# Reshaping a minibinder for protein RnfH

Our target is protein RnfH: MSAHLTVQVCYALPGEQTLIQLQLPPGVTLRQAIDASGVLTRHPEIDLTKHKTGVYGKLKPLDAVLADHDRVEIYRPLIVDPKLARQRRVEKSRQEGSVEGRKWLPKDSR

Our starting binder is: QIQIYKTKELKKIIKKAEKKHKKILEEEIMKSFGAYYGAPSEEEKNAFLKEMKNFSDEEKEEIYEIIYLRILDRIKKLQ

Co-folded model of the target and the binder:
Amino acid sequence: MSAHLTVQVCYALPGEQTLIQLQLPPGVTLRQAIDASGVLTRHPEIDLTKHKTGVYGKLKPLDAVLADHDRVEIYRPLIVDPKLARQRRVEKSRQEGSVEGRKWLPKDSR
Amino acid sequence: QIQIYKTKELKKIIKKAEKKHKKILEEEIMKSFGAYYGAPSEEEKNAFLKEMKNFSDEEKEEIYEIIYLRILDRIKKLQ
């Protein structure tokens, strides 16, 4: 009936975006919306213990309560790791013999 | 109700964002960074954005795929 919230669940894959719109009662959580959407059946590779979830780019726990017009996002693991990118930059500077963070430091600066 | 968007159709939005809405694009990229890896430091944000400049088109598309709908929403609100 019209007392329900309109919420969306989306899951991005290479080449396509799946967007599912639902009508659900007030008080619905992210997990409940994900289950009701059928997205886990459509995409059995989704594992909610490993795929993070959020709303409009903000990470949210599965028990968070949704507001009207919220869009739940299920994030697949990226191939690119930002820690590796940062580490690669630091190691490259060190290997080239120019290390800005290696200026003389006080002995206790560690 | 299920809608499927093909990335080809959404690439037009990214091209527009790169030209006219670069700040919006970077904001949405960094939100997705936080969602994948937790709250990043400013150093991690800057390193990722810098590394992205060296990504192939396929690698950039992997990052962009998770933000297309958010970019679409934000740019439509400007019009």
């Amino acid at each position: 009936m019209s007392a329900h919230l309109t919420v969306q669940v989306c899951y991005a894959l290479p080449g396509e975006q799946t967007l599912i719109q639902l009508q659900l009662p007030p008080g619905v959580t992210l997990r409940q919306a994900i289950d009701a959407s059928g997205v886990l059946t459509r995409h059995p590779e989704i594992d909610l213990t490993k795929h993070k979830t959020g709303v409009y780019g903000k990470l949210k726990p599965l028990d968070a309560v949704l507001a009207d017009h919220d869009r739940v996002e299920i994030y697949r693991p990226l191939i690119v790791d930002p820690k590796l990118a940062r580490q690669r930059r630091v190691e490259k500077s060190r290997q080239e013999g120019s290390v800005e963070g290696r200026k003389w430091l006080p002995k206790d600066s560690r | 109700q299920i809608q499927i968007y093909k990335t080809k159709e959404l690439k037009k939005i990214i091209k527009k964002a790169e030209k006219k809405h670069k700040k919006i694009l970077e904001e949405e990229i960094m939100k997705s960074f936080g969602a994948y890896y937790g709250a990043p430091s400013e150093e991690e944000k800057n390193a990722f954005l810098k590394e992205m400049k060296n990504f192939s088109d396929e690698e950039k598309e992997e990052i962009y795929e998770i933000i297309y709908l958010r970019i679409l929403d934000r740019i439509k609100k400007l019009q």

Nothing here is measured in a lab: every structure is a prediction, and every effect is judged from the computed interface.

## The opening strand and the fourth helix

Let's begin with p.Gln3Ala/p.Glu65Asn in the binder. The predicted binding verdict: steady. Position 3 pairs with target Leu19 through its backbone, which alanine does too. Asn65 gives up glutamate's salt bridge to target Arg76 and contacts with Pro14 and Gly15, but hydrogen-bonds to the target's Leu13 backbone. The starting binder remains the parent, the best design so far, on which we build.

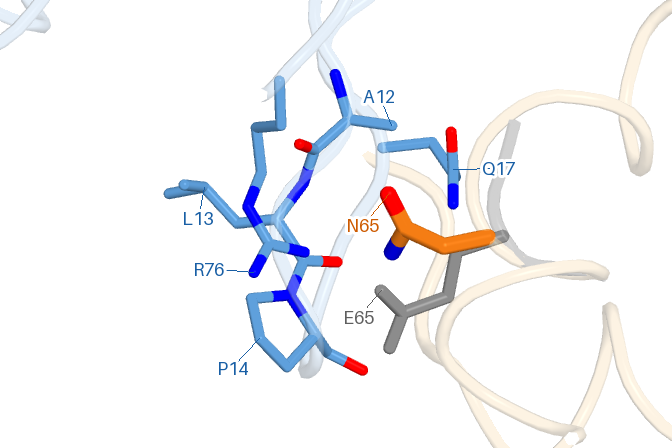
Binder p.Glu65Asn is shown with the old side chain gray, the new one orange, and target Ala12, Leu13, Pro14, Gln17 and Arg76 blue. Here and below, any dashes link polar atoms that lie close in one sampled model; only those that persist from model to model count as bonds in the text.

The predicted effect of p.Glu51Arg/p.Glu62Gln/p.Ile66Gln on binding, judged against the parent, is an improvement. Position 51, in the third helix, goes from having no regular partner to meeting target Gln87. Gln62 stays against target Ile79, though without glutamate's hydrogen bond, and position 66 only grazes the target before and after. Shedding negative charge may help, but we cannot separate these substitutions. All three carry forward.

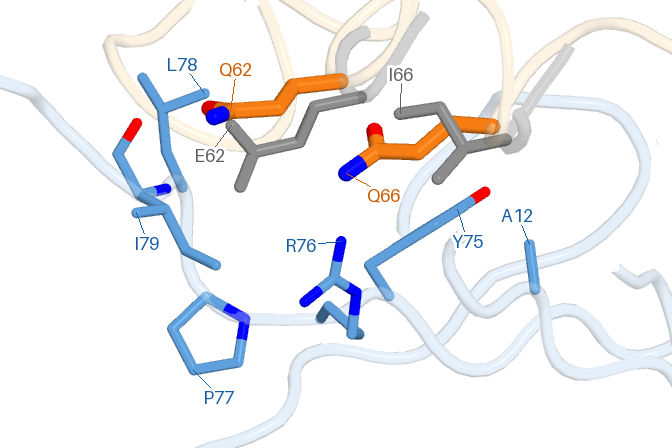
Binder p.Glu62Gln/p.Ile66Gln appears with target Ala12, Tyr75, Arg76 and Ile79.

The p.Gln3Phe/p.Ile4Glu/p.Tyr36Phe design is predicted to bind far worse. It cannot be placed reliably, so we reason from the parent, which we keep. Binder Ile4 rests against target Glu16 and Thr18, where another glutamate could be repelled. Binder Tyr36, which meets target Leu78 and hydrogen-bonds to the Arg76 backbone, also loses its hydroxyl.

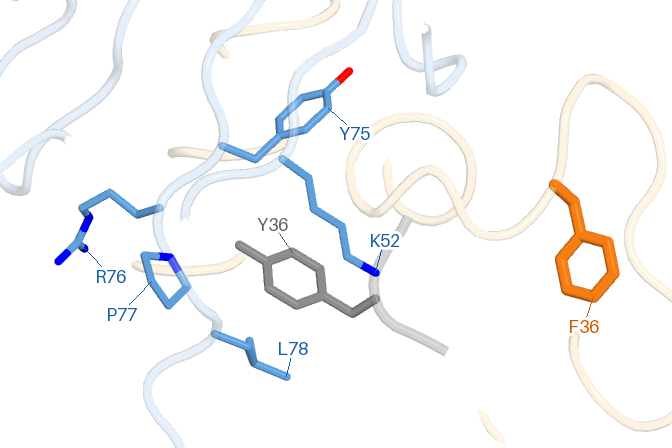
Binder p.Tyr36Phe is overlaid on the parent's pose beside target Lys52, Arg76 and Leu78.

If you make p.Lys31Tyr/p.Leu69Trp, predicted binding goes down sharply. In the parent, Lys31 lies against target Gly57, and Leu69 against target Cys10 and Leu19. Large rings may not fit there, though we have no trustworthy structure to check. We keep neither substitution.

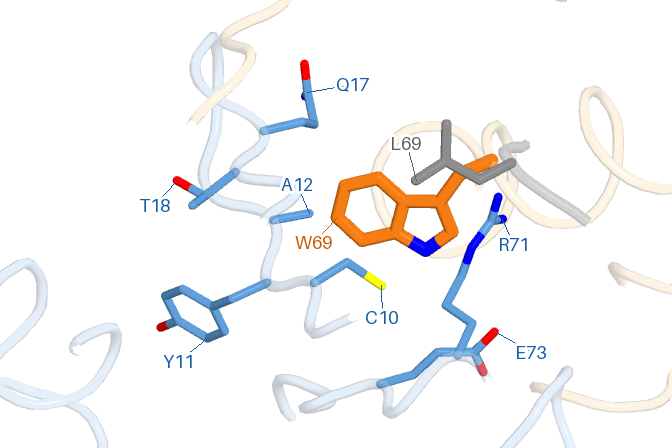
Binder p.Leu69Trp sits among target Cys10, Ala12, Gln17 and Arg71.

Now take p.Ser32Gln/p.Glu65Met. The computed binding verdict: improved. Gln32, in the second helix, reaches target Tyr75, where serine had no consistent contact. Met65 trades the salt bridge to target Arg76 for wider packing across target Ala12, Leu13 and Pro14. A flexible, nonpolar side chain plausibly suits that patch, although either substitution could supply the gain. This becomes the parent.

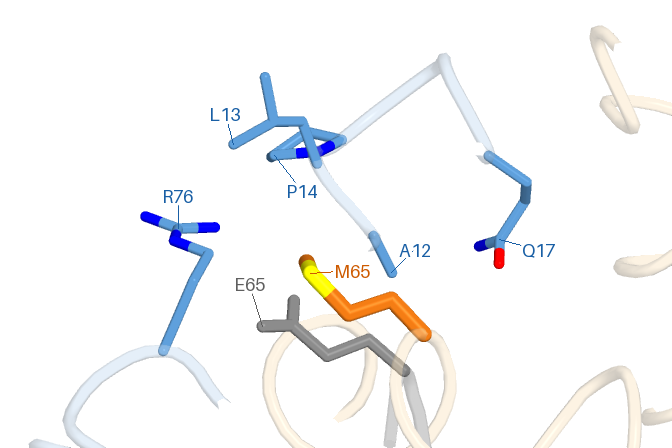
Binder p.Glu65Met appears with target Ala12, Leu13, Pro14, Gln17 and Arg76.

## The helices along the target's strands and loops

With p.Ile4Glu/p.Gln62Glu, the modelled effect on binding is a large reduction, and no dependable arrangement emerges. In this parent, Ile4 touches target Thr18 and Arg42, while Gln62 hydrogen-bonds to the target's Ile79 backbone. The starting binder accommodates Glu62, and both designs with Glu4 fare badly, so I suspect position 4, without proof. The parent stays.

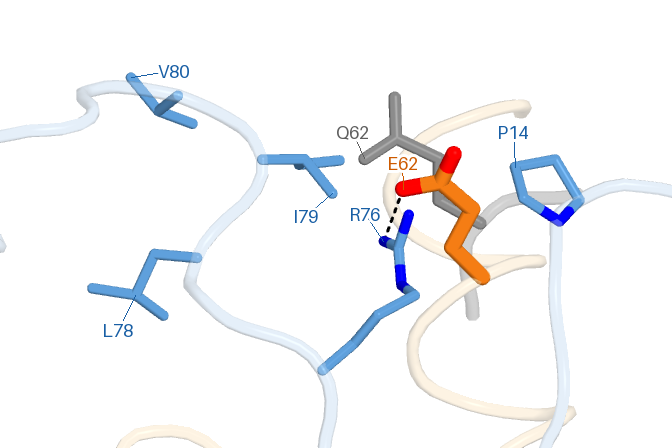
Binder p.Gln62Glu is shown near target Leu78, Ile79 and Val80.

The p.Tyr36Leu/p.Tyr68Pro design is expected to bind much worse, and its placement is uncertain. Leucine may not cover target Tyr75, Pro77 and Leu78 as the binder's Tyr36 does. Proline removes a ring lying on target Gln17 and could also distort the binder's fourth helix. We leave both behind.

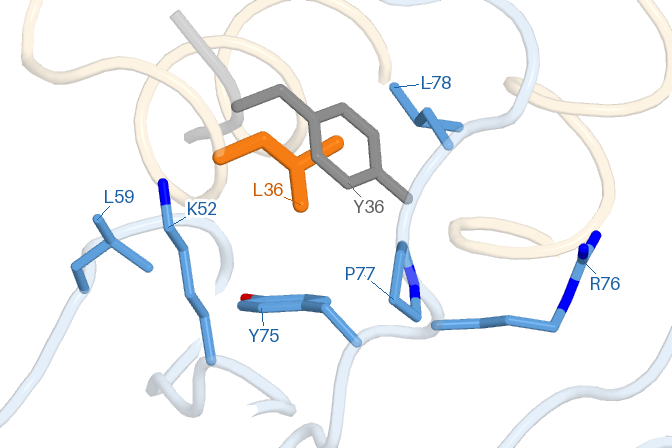
Binder p.Tyr36Leu appears beside target Lys52, Tyr75, Arg76, Pro77 and Leu78.

Make p.Phe55Asn/p.Gln66Phe, and computed binding goes down. The binder's loop residue 55 loses its packing on target Val80 and only brushes Leu59. Phe66 adds target Cys10, Ala12 and Glu73 to glutamine's contact with Tyr75. But the binder shifts, and its Met65, Leu69 and Arg70 let go of target Pro14, Cys10 and Gly57, respectively. The ring may be gaining at its neighbours' expense. We keep the parent.

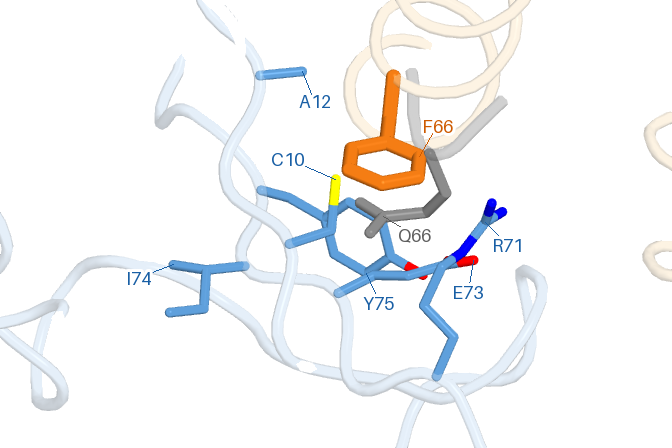
Binder p.Gln66Phe is shown with target Cys10, Ala12, Glu73 and Tyr75, the parent overlaid on the new pose.

For p.Leu10Tyr/p.Gln62Leu, the predicted verdict: much worsened, with no credible docking. Binder Leu10, in the first helix, only skims target Gln17, and tyrosine might crowd that spot. Leucine at 62 lacks the amide that probably supplies the hydrogen bond to the target's Ile79 backbone. Neither carries forward.

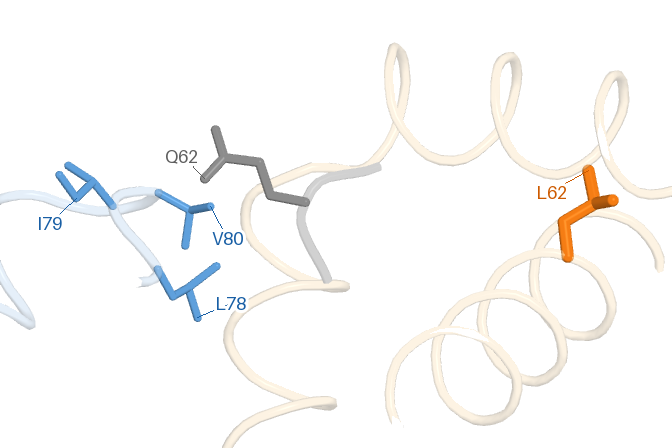
Binder p.Gln62Leu is overlaid on the parent's pose beside target Leu78, Ile79 and Val80.

Against the parent, p.Lys31Tyr/p.Gln66Glu brings a large reduction in predicted binding, leaving the geometry unresolved. Again we disturb the lysine on target Gly57. We also put a charge where neutral Gln66 meets target Tyr75, and burying a carboxylate is usually costly. Either could be responsible, and we drop both.

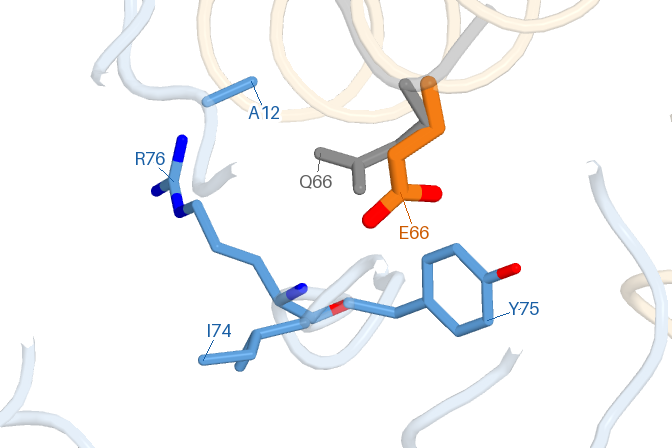
Binder p.Gln66Glu is laid onto the parent's pose with target Ala12, Ile74, Tyr75 and Arg76.

The p.Leu10Phe/p.Leu69Tyr design is modelled as binding far worse, without a reliable fit. Binder Leu10 hardly reaches target Gln17, but binder Leu69 nestles among target Cys10, Leu19 and Arg71. Together with the tryptophan design, this suggests limited room at 69, though both designs with a ring at position 10 suffer too. The parent stands.

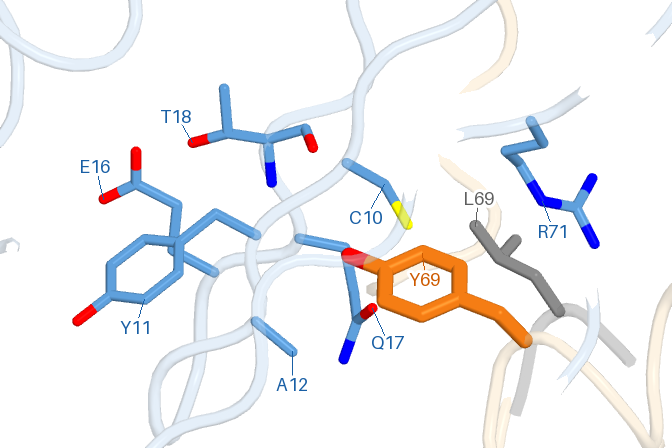
Binder p.Leu69Tyr is overlaid on the parent's pose near target Cys10, Ala12, Gln17 and Arg71.

## Around the target's Leu78 loop

If you make p.Glu59Phe/p.Tyr68Leu, expected binding stays about put. Binder Glu59 only brushes target Val80, whereas Phe59 lies against target Leu78, Ile79 and Asp81. Meanwhile Leu68 largely withdraws from target Gln17, and the binder's strand loses packing on target Leu19 and Ile20. Gains and losses may cancel, and the parent is unchanged.

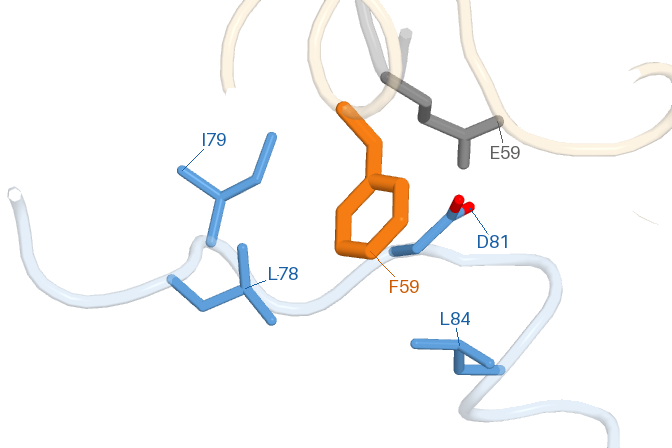
Binder p.Glu59Phe appears with target Leu78, Ile79, Asp81 and Leu84, the parent overlaid on the new pose.

Consider p.Tyr37Arg/p.Ile63Met. The modelled binding verdict: greatly worsened, with no convincing placement. Both original residues only graze target Leu78, so their contacts don't explain a loss this large. We keep the parent.

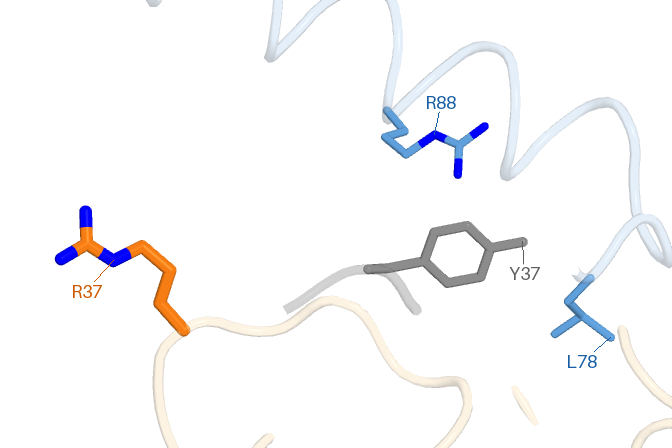
Binder p.Tyr37Arg is laid onto the parent's pose beside target Leu78 and Arg88.

The effect of p.Phe33Tyr/p.Ile63Phe on predicted binding is a large improvement over the parent. Tyr33 meets target Lys83, where phenylalanine had no lasting partner. Phe63 turns a glancing contact into packing on target Leu78 and Pro82, nonpolar surfaces that suit a ring. Binder Tyr37 now hydrogen-bonds to target Asp81, and the binder's Ala35 backbone to target Lys52, although binder Tyr36 leaves target Tyr75. Together, the substitutions seem to seat the target loop better, and both enter the new parent.

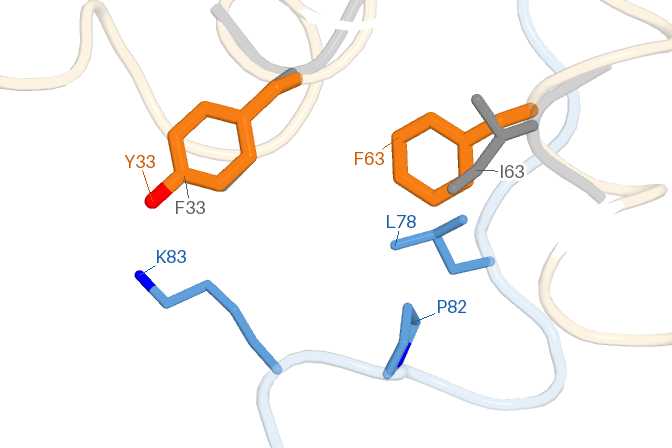
Binder p.Phe33Tyr/p.Ile63Phe appears with target Leu78, Pro82 and Lys83, the parent overlaid on the new pose.

## Around the target's Gln17 and Leu19

The p.Arg51Glu/p.Leu69Asn design is predicted to bind far worse. Yet Glu51 forms a salt bridge to target Arg89, where arginine only skimmed target Lys83, and Asn69 hydrogen-bonds to target Gln17. What goes missing is leucine's packing on target Cys10 and Leu19, along with some binder contacts to the target's Asp81, Pro82 and Lys83. The new polar bonds apparently don't compensate, so the parent stays.

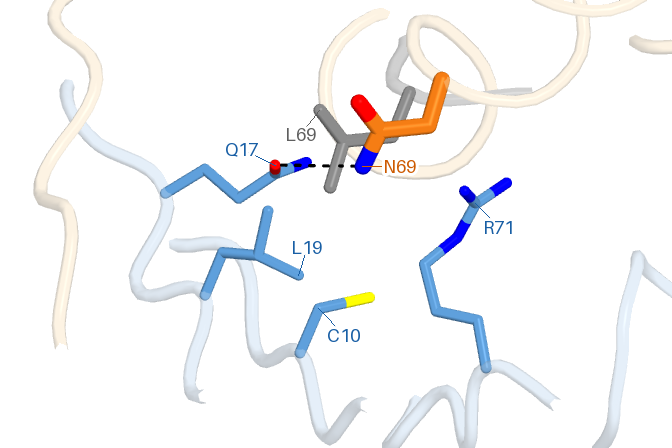
Binder p.Leu69Asn sits among target Cys10, Gln17, Leu19 and Arg71.

Make p.Tyr5Phe/p.Tyr68Ile, and predicted binding falls steeply. Phe5 keeps tyrosine's contacts with target Gln17 and Leu19, while Ile68 scarcely reaches that glutamine. Farther away, the binder's Ala35 and Tyr37 lose their hydrogen bonds to target Lys52 and Asp81. Leucine at 68 is tolerated in an earlier design, so reduced contact there is an incomplete explanation. Isoleucine's branching within a helix, or the missing hydroxyl at 5, might matter. We keep neither.

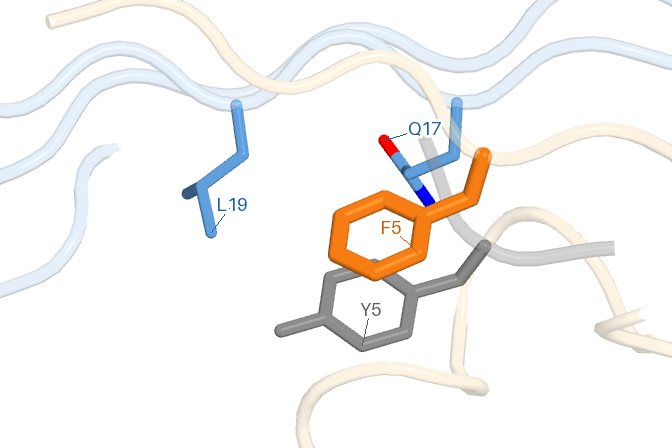
Binder p.Tyr5Phe is shown beside target Gln17 and Leu19.

## The whole interface

The best design carries p.Ser32Gln/p.Phe33Tyr/p.Glu51Arg/p.Glu62Gln/p.Ile63Phe/p.Glu65Met/p.Ile66Gln. Its interface is confidently modelled, and it is predicted to bind far better than the starting binder.

Here is its sequence: QIQIYKTKELKKIIKKAEKKHKKILEEEIMKQYGAYYGAPSEEEKNAFLKRMKNFSDEEKEQFYMQIYLRILDRIKKLQ

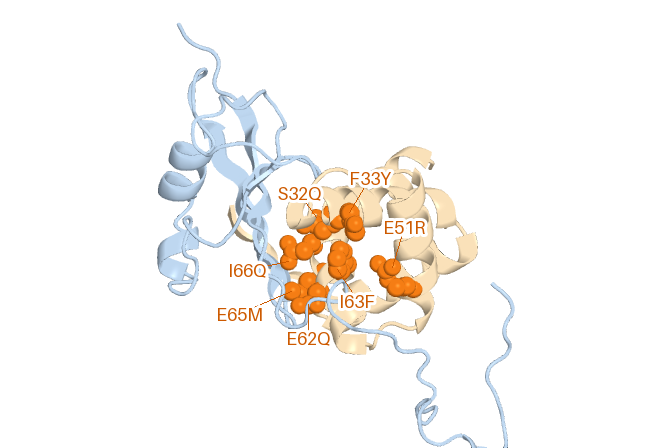
The whole complex shows the target in pale blue and the binder in pale orange, with side chains changed from the start as orange spheres.

So what does RnfH want? The predictions favor a binder strand whose backbone, at positions 1, 3 and 5, pairs with target Gln21, Leu19 and Gln17, with Ile4 and Tyr5 retained. On the fourth helix, they favor nonpolar side chains of suitable shape: Phe63 on target Leu78 and Pro82, Met65 across target Ala12 to Pro14, and Leu69 on target Cys10 and Leu19.

They also favor neutral glutamines at binder positions 32 and 66, beside target Tyr75, and at 62, bonding to the target's loop backbone. Binder tyrosines 33, 36 and 37 line that same loop. Binder Lys6, Arg70 and Asp73 form salt bridges to target Glu16, Glu73 and Arg71, though no substitution tests them.

The predictions lean against glutamate at binder position 4, tyrosine at 31, rings at 10, replacing Tyr36, proline at 68, and aromatic or small polar residues at 69. Every design changes several residues at once, so these preferences remain inferences. Throughout, the predictions tend to favor added packing that leaves most existing contacts in place.